# A nanobody interface on a halobacterial peroxiredoxin

The target was a thioredoxin-dependent peroxiredoxin from Halobacteria, a member of a family of peroxide-reducing enzymes. All structures and outcomes described here were computed, and none was measured in the laboratory.

Target sequence: MTMGETIPDFTLTGAKGTEIREFTLSSVAGDRPALLVFYIYDYSPVCETQICEINDSEWLMFNDDVTVLGISTDGPYSHRQFIADEDITYPLLSDGDLTVYEACGMTEDGADGAPEPKRGLVIVDGSRTVRYRWQPDDNWDAWDTAKMRETYDVLAALSSA

Starting nanobody: QVQLVESGGGLVQAGDSLRLSCAASGLTLSTYLLGWFRQAPGREREFVASITIKGTPKYGTDSVKGRFAISRDNAKNTMYLQMNSLKPEDTAVYYCAAKDVLYSSDNKVYWGQGTQVTVSS

Folding the sequences together gives this model.
């Protein structure tokens, strides 16, 4: 998956607030840009920091011209408890079989040749065309706060278009 | 039909205090993330303060910290912004906002129509 490519639509089970249900990207985002937040585990310190800093972005959270979705390997009951514990305000989706990770270029080959999930960010526009991607060198590298400004700049440009 | 209505704005002198209110109808604020934003002429809308369902407040830039206090009164279905030590740079239209974080499947945010605050030097 590279910049300028189109990702397929997808449906995943996830949690928002106290509800567990299915989320379809095209239905949730419509014609709006979407920030896809790929992480590994709800409660790992690095992933928790990433998810919580995005949740602390008032510009994103109070912006109905942008959709934010978290995606991890956890099941939806883990997501529901994590949302409750950290006051997360956006949906967290479950992709345990890595189908959406792979469609977005968020996998790498593991030591045994099986795909492994990668942490990162993807922004797609209203046509699901990739306009931004970022991954840390190592999944467990500390969250880089500069990414908040980078994502703001991209999303603001796409929302004003 | 959902409606948020701000009140309490007006013209005041630098150093004065004001208390803004945001009254809701058509929704129960207790299940919403609530916020105050402001917009001065020719500028982008700016975050002022928010308060979670659990009552945890958060404030925008250093210029508002220690001067403004957000609160919610779920029994009155109303949110407040206490603004102290007002400065001319606080002059703006102030908007309340509400986002359903428990039940809605979309990212809908409800906005009020705004109340003008003008601080003269």
């Amino acid at each position: 998956m590279t910049m300028g490519e189109t990702i397929p639509d997808f449906t995943l089970t996830g949690a928002k607030g106290t509800e567990i249900r299915e989320f379809t990207l095209s239905s949730v985002a419509g014609d709006r840009p979407a920030l896809l937040v790929f992480y590994i585990y709800d409660y790992s310190p690095v992933c928790e920091t990433q998810i919580c800093e995005i949740n602390d972005s008032e510009w994103l959270m109070f912006n109905d011209d942008v959709t934010v979705l978290g995606i991890s390997t956890d099941g939806p009951y883990s997501h529901r408890q994590f949302i409750a514990d950290e006051d997360i305000t956006y949906p967290l989706l479950s992709d345990g079989d890595l189908t959406v990770y792979e469609a977005c270029g968020m996998t790498e080959d593991g030591a045994d040749g099986a795909p492994e999930p990668k942490r990162g960010l993807v922004i797609v526009d209203g046509s699901r065309t990739v306009r931004y991607r970022w991954q840390p060198d190592d999944n467990w590298d500390a969250w880089d706060t500069a990414k908040m400004r980078e994502t703001y700049d991209v999303l603001a440009a796409l929302s004003s278009a | 039909q959902v409606q948020l209505v701000e009140s309490g704005g007006g013209l005041v002198q630098a150093g004065d205090s004001l208390r803004l209110s945001c009254a809701a109808s058509g929704l129960t604020l207790s299940t919403y993330l609530l916020g105050w934003f402001r917009q001065a002429p020719g500028r982008e809308r700016e975050f002022v303060a928010s308060i979670t369902i659990k009552g945890t407040p958060k404030y925008g830039t250093d210029s508002v910290k220690g001067r403004f206090a957000i609160s919610r009164d779920n029994a009155k279905n109303t949110m407040y912004l206490q603004m102290n030590s007002l400065k001319p740079e606080d002059t703006a239209v102030y908007y309340c906002a509400a986002k359903d974080v428990l039940y809605s499947s979309d990212n809908k945010v409800y906005w009020g129509q705004g109340t003008q605050v003008t601080v003269s030097s």

Both chains are numbered sequentially, without an antibody numbering scheme. The site combined target strand residues K16, E19, R21 and F23 with loops bearing F62, D64, D87 and T89 and parts of nearby helices. Initially, several nanobody side chains surrounded target F62, CDR2 reached target D56 and D87, and CDR3 ran past target K16 and V66. Each round mutated the nanobody and was compared with the baseline, the best design up to that point.

## The F62 patch and the CDR3 tip

Round 1 introduced L34P/K108L, at residues that only grazed target F62 and D64, respectively. The predicted effect was positive, and the pair entered the baseline. P34 remained peripheral and L108 had no stable contact. Elsewhere, nanobody I53 gained packing on target D87, K54 a hydrogen bond to the target D85 backbone, and K99 packing on target F62, which nanobody S50 left. Any benefit was probably indirect.

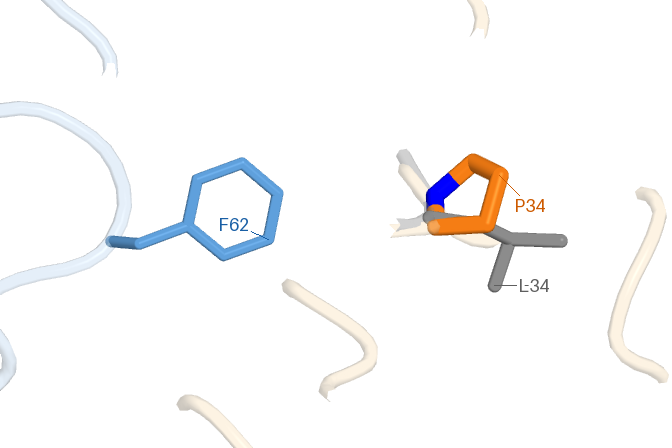
L34P beside target F62, with the old side chain gray, the new one orange and target residues blue, as in all close-ups. Throughout, dashed lines are the polar contacts of just the one model drawn; a bond that most other predictions lack is treated as absent in the text.

In round 2, L102Y/S105R replaced a leucine lightly touching target K16, G17, E19 and R21, and a serine that hydrogen-bonded to target R21 and rested on F23. The calculation strongly disfavored the pair. Y102 packed on target G17 and R105 made a backbone hydrogen bond to target K16, but nanobody Y103 lost its bond to target R21. Placing one arginine near another may have unsettled the loop.

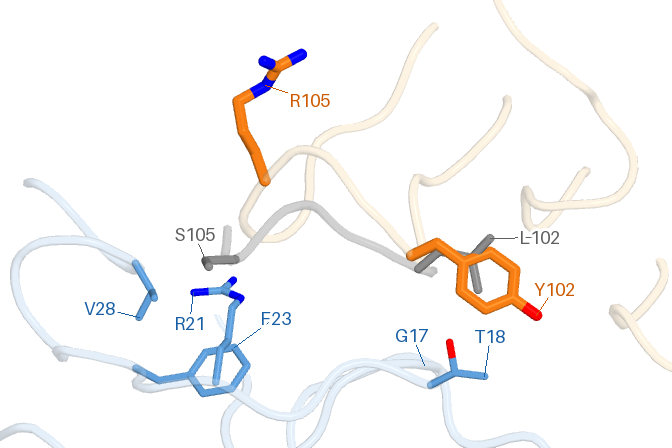
L102Y/S105R with target G17, T18, R21, F23 and V28.

Round 3 tested L33Y/G35Y in CDR1, where L33 lay against target F62 and G35 barely reached it. This was predicted to diminish binding greatly, and no reliable complex emerged. Two added rings probably crowded the space that the target's phenylalanine occupied.

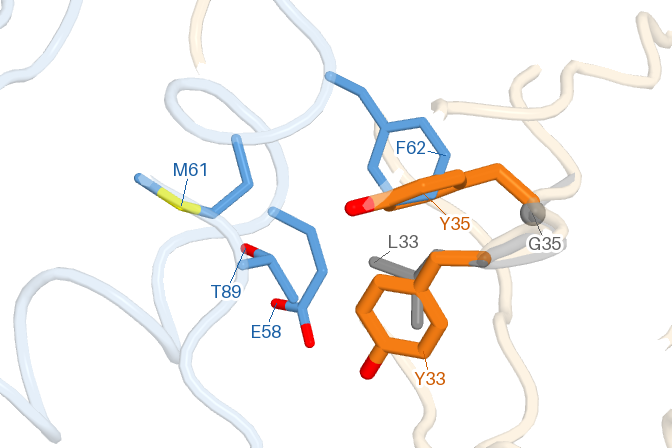
L33Y/G35Y overlaid on the baseline pose, with target E58, M61, F62 and T89.

## CDR3 along the target's strands and loops

Round 4 made S104Q/N107L. The backbone of S104 had bonded to target K16, and N107 to the target backbone at N63 and V66. The change was computed to be highly unfavorable. Q104 held no persistent contact, L107 lay against target K16, T67 and P91, and nanobody S105 left target F23. Leucine cannot reproduce an amide's hydrogen bonds, which may have anchored the loop.

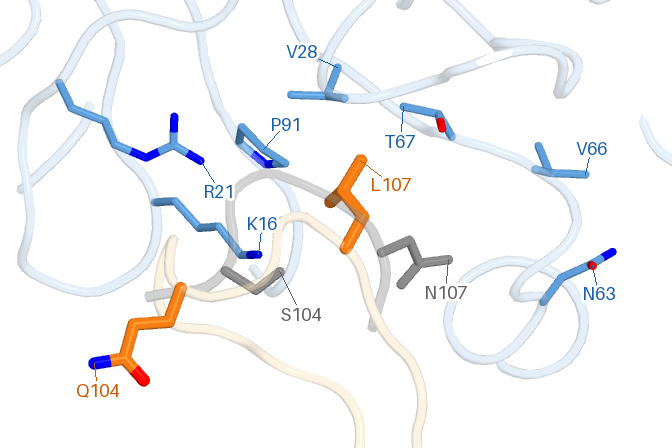
S104Q/N107L with target K16, R21, V28, N63, V66, T67 and P91.

S105P/N107R/V109A followed in round 5, altering the serine at target R21 and F23, the same asparagine, and a valine seated on target F62 and D64. The predicted effect was strongly negative. With no dependable pose, the cause could not be located, although three contact points had changed at once.

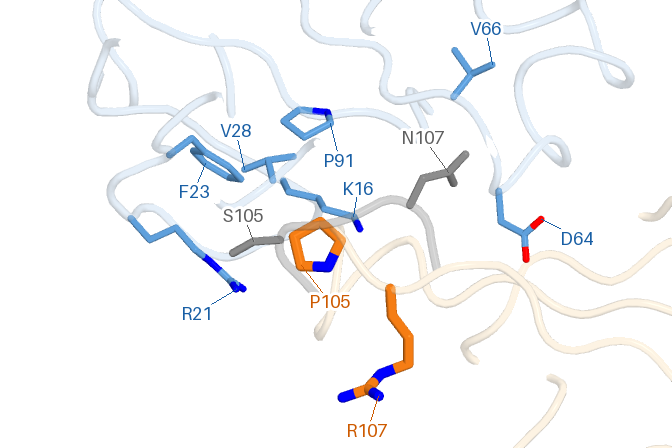
S105P and N107R overlaid on the baseline pose, near target K16, R21, F23, D64 and V66.

Round 6 combined Y103N/N107Y, changing a tyrosine whose backbone bonded to target R21 and the asparagine at target N63 and V66. It was predicted to be very harmful. N103 had no steady partner, Y107 packed on target K16, V28 and P91, and nanobody D106 lost a salt bridge with target R32. Added packing apparently could not replace the polar contacts.

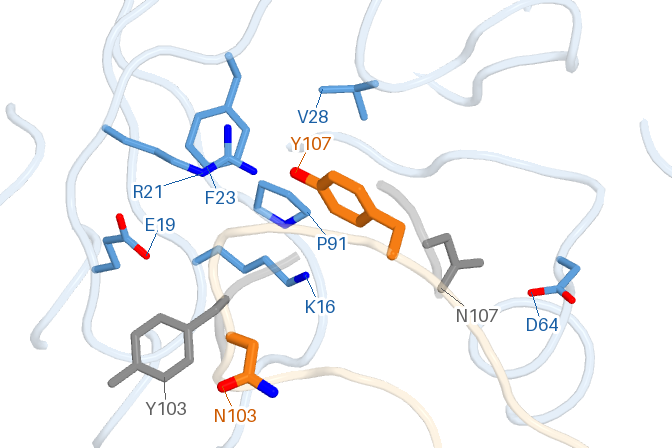
Y103N/N107Y with target K16, E19, R21, F23, V28, D64 and P91.

For round 7, K99I/N107F replaced that asparagine and a lysine that bonded to the target M61 backbone while touching M61, F62 and T89. The calculation heavily disfavored this variant and could not place it with confidence. Neither new side chain can donate a hydrogen bond, so two links to the target backbone were presumably forfeited.

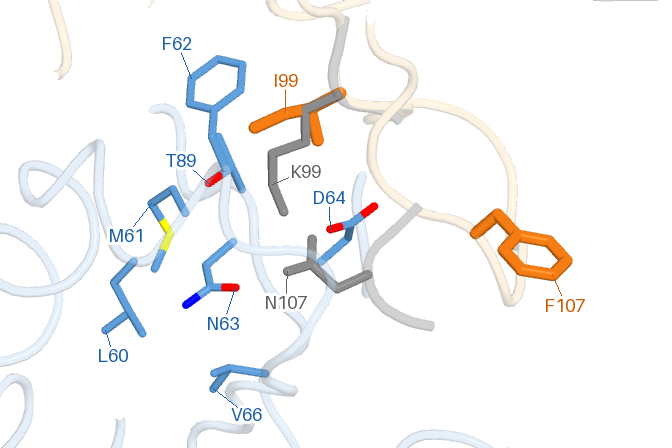
K99I/N107F overlaid on the baseline pose, with target L60 through D64, V66 and T89.

Round 8 introduced D100N/L102P/Y103R. The backbones of D100 and Y103 had bonded to target K16 and R21, respectively, with L102 skimming the surface nearby. Predicted binding was sharply diminished, and the pose was uncertain. Proline may have distorted the loop, or added positive charge may have opposed those basic target residues.

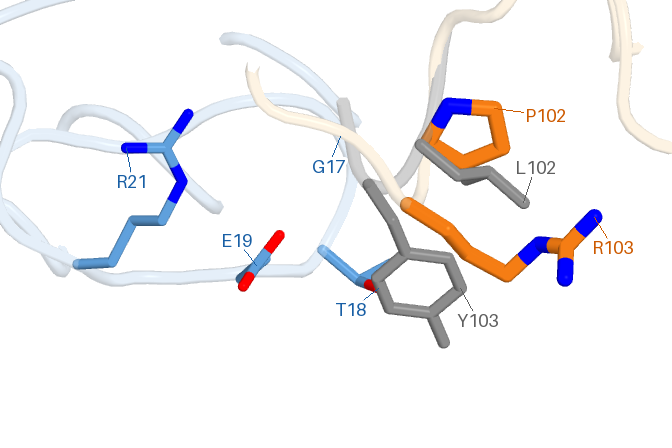
L102P and Y103R with target G17, T18, E19 and R21.

## Around target R21 and F62

In round 9, P34L/L102I/S105D changed the proline grazing target F62, the loosely placed leucine at the CDR3 tip, and the serine bonded to target R21. The combination was predicted to boost binding and became the baseline. D105 formed a salt bridge with target R21, and the I102 backbone also bonded to that arginine. The restored L34 stayed peripheral, while nanobody S50 regained target F62 and T52 engaged target D87. Charge pairing is a plausible explanation, though no mutation was isolated.

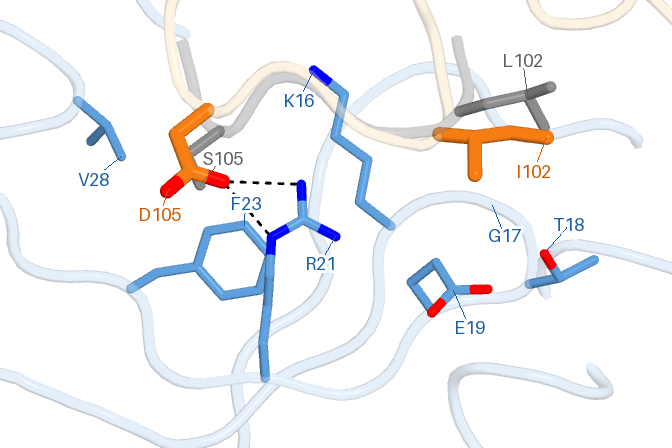
L102I/S105D with target K16 through E19, R21, F23 and V28.

Round 10 tried D100N/Y103W. D100 had a backbone bond to target K16, while Y103 packed on target E19 and bonded through its backbone to R21. The pair was computed to be very unfavorable. N100 kept its bond, but W103 only brushed target E19, and neither it nor I102 bonded to target R21. The larger ring may have displaced the tip, and the lost negative charge could also have mattered.

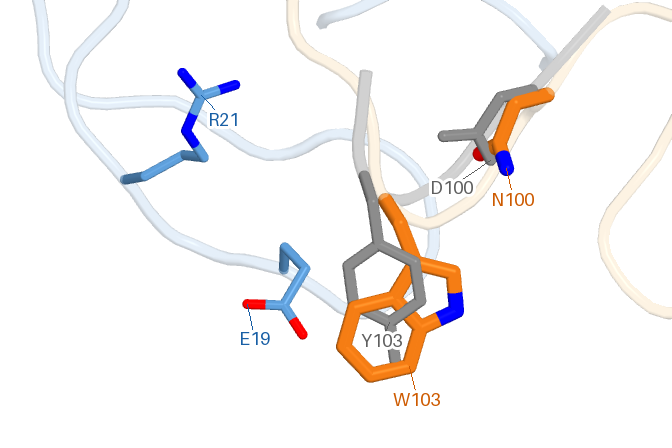
D100N/Y103W with target E19 and R21.

Round 11 brought S50Q/T56N/I102Y, at nanobody residues that respectively packed on target F62, grazed D87 and made a backbone bond to R21. The predicted effect was markedly negative, so round 9 stayed the baseline. Q50 still met target F62 and N56 gained a bond to target D87, but Y102 lay on target G17 and T18 without the R21 bond. As in round 2, tyrosine may have been too bulky here.

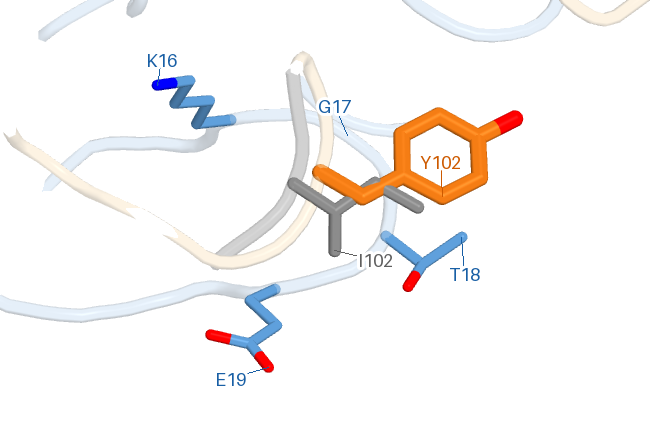
I102Y with target K16, G17, T18 and E19.

L33W/G35K, in round 12, replaced the leucine resting on target F62 and T89 and the glycine at the edge of F62. This was predicted to be severely harmful, and no trustworthy pose was found. Together with round 3, it suggested little room for enlarging both positions.

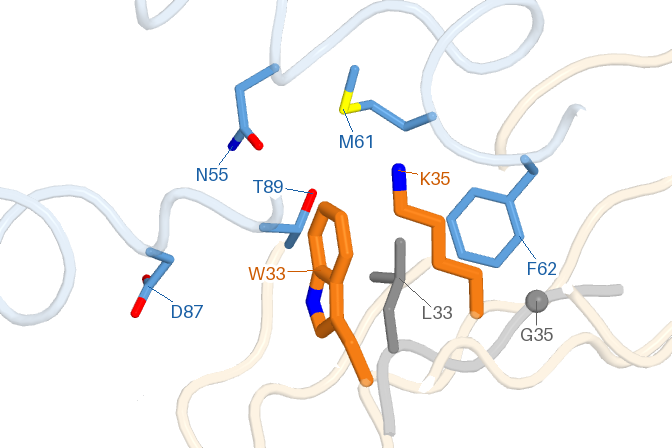
L33W/G35K with target N55, M61, F62, D87 and T89.

## CDR2 and the flanks of CDR3

Round 13 examined P57T/L108K. Nanobody P57 had no lasting target contact, and L108 only skirted target D64. The pair was predicted to be harmless but no better, and was not retained. T57 and K108 stayed just as peripheral, which probably explains the tolerance.

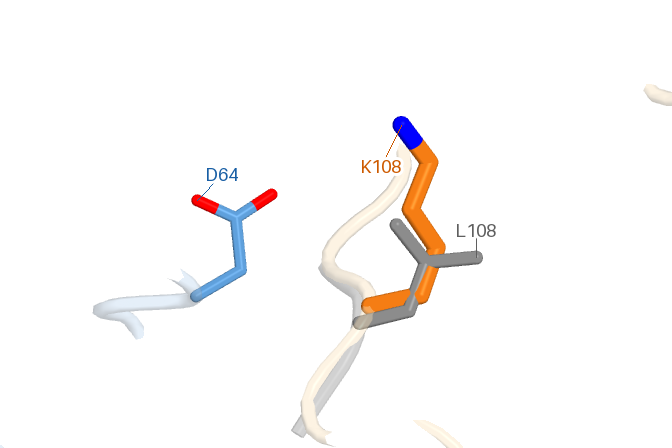
L108K beside target D64.

Round 14 applied I53L/K99R/L108K. I53 and L108 had lightly touched target D87 and D64, respectively, and K99 bonded to the target M61 backbone. The calculation favored the set, which became the baseline. R99 kept that bond, packed on target M61, and bonded to both the backbone and side chain of target T89, despite lying near the positive target K16. Nanobody V109 added a backbone bond to target D64. Since L53 had no steady contact and K108 remained marginal, arginine's multiple donors offer the likeliest, though unisolated, explanation.

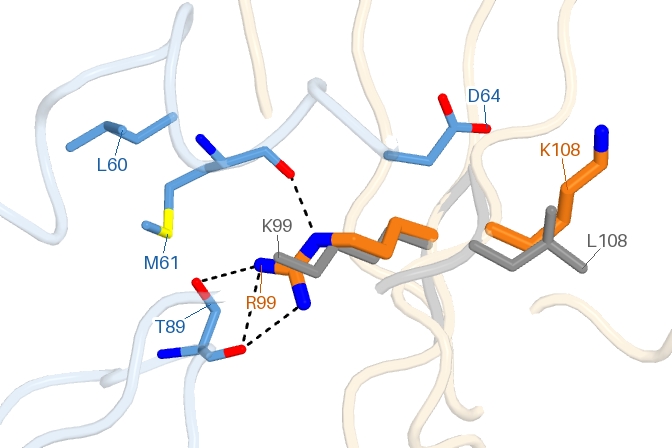
K99R and L108K with target L60, M61, D64 and T89.

In round 15, T52N/K58F changed a threonine that bonded to and packed on target D87, and a lysine that did likewise at the backbone of target D56. This was computed to be unfavorable. Both replacements barely reached those partners, and a new salt bridge from nanobody K54 to target D87 apparently did not compensate. Phenylalanine offers this acidic surface neither charge nor a donor.

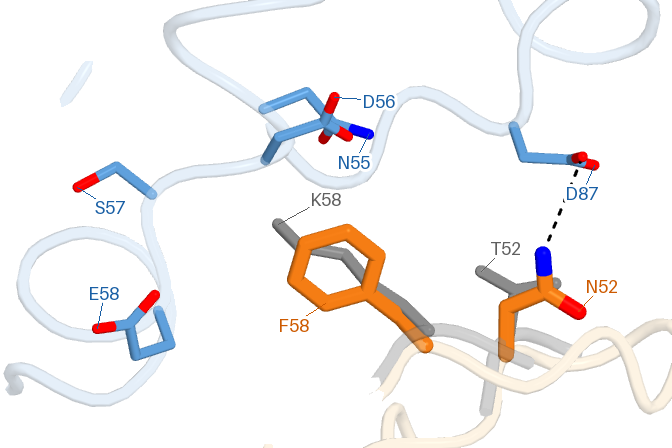
T52N/K58F with target N55, D56, S57, E58 and D87.

Round 16 paired T52N/D105P, replacing the same threonine and the aspartate that bridged to target R21 and touched F23 and V28. It was predicted to diminish binding. N52 again only grazed target D87, while P105 kept target F23 but lost the salt bridge. Either loss could account for the result.

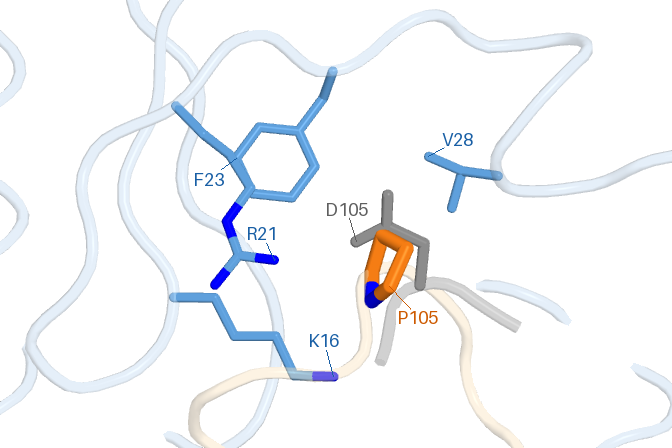
D105P with target K16, R21, F23 and V28.

## The interface as a whole

The best design came from round 14. With positions 34 and 108 restored, it differed from the start by I53L/K99R/L102I/S105D. The calculation favored it greatly over the starting nanobody and modelled its interface with confidence.

Final nanobody: QVQLVESGGGLVQAGDSLRLSCAASGLTLSTYLLGWFRQAPGREREFVASITLKGTPKYGTDSVKGRFAISRDNAKNTMYLQMNSLKPEDTAVYYCAARDVIYSDDNKVYWGQGTQVTVSS

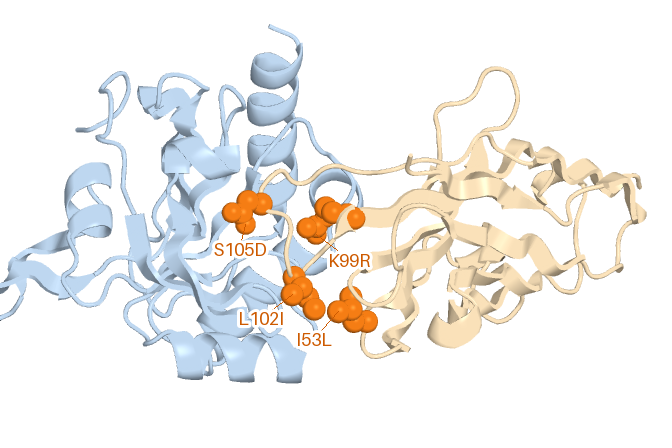
The final complex, with the target pale blue, the nanobody pale orange and side chains differing from the start as orange spheres.

The predictions favored enclosing target F62 with nanobody L33, F37, S50, A97 and V109, while keeping G35 small. In CDR3, they favored a long hydrogen-bond donor at 99 for target M61 and T89, an aliphatic residue at 102, tyrosine at 103, and an acid at 105 facing target R21. Nanobody N107 suited the target backbone around V66, and every variant replacing it was strongly disfavored. In CDR2, T52 and K58 supplied donors for target D87 and D56.

The changes to avoid were added bulk around target F62 or at the CDR3 tip, positive charge near target R21, and hydrophobic replacement of side chains that bond to the target backbone. Because mutations always came in groups, these preferences remain inferences from the predicted patterns.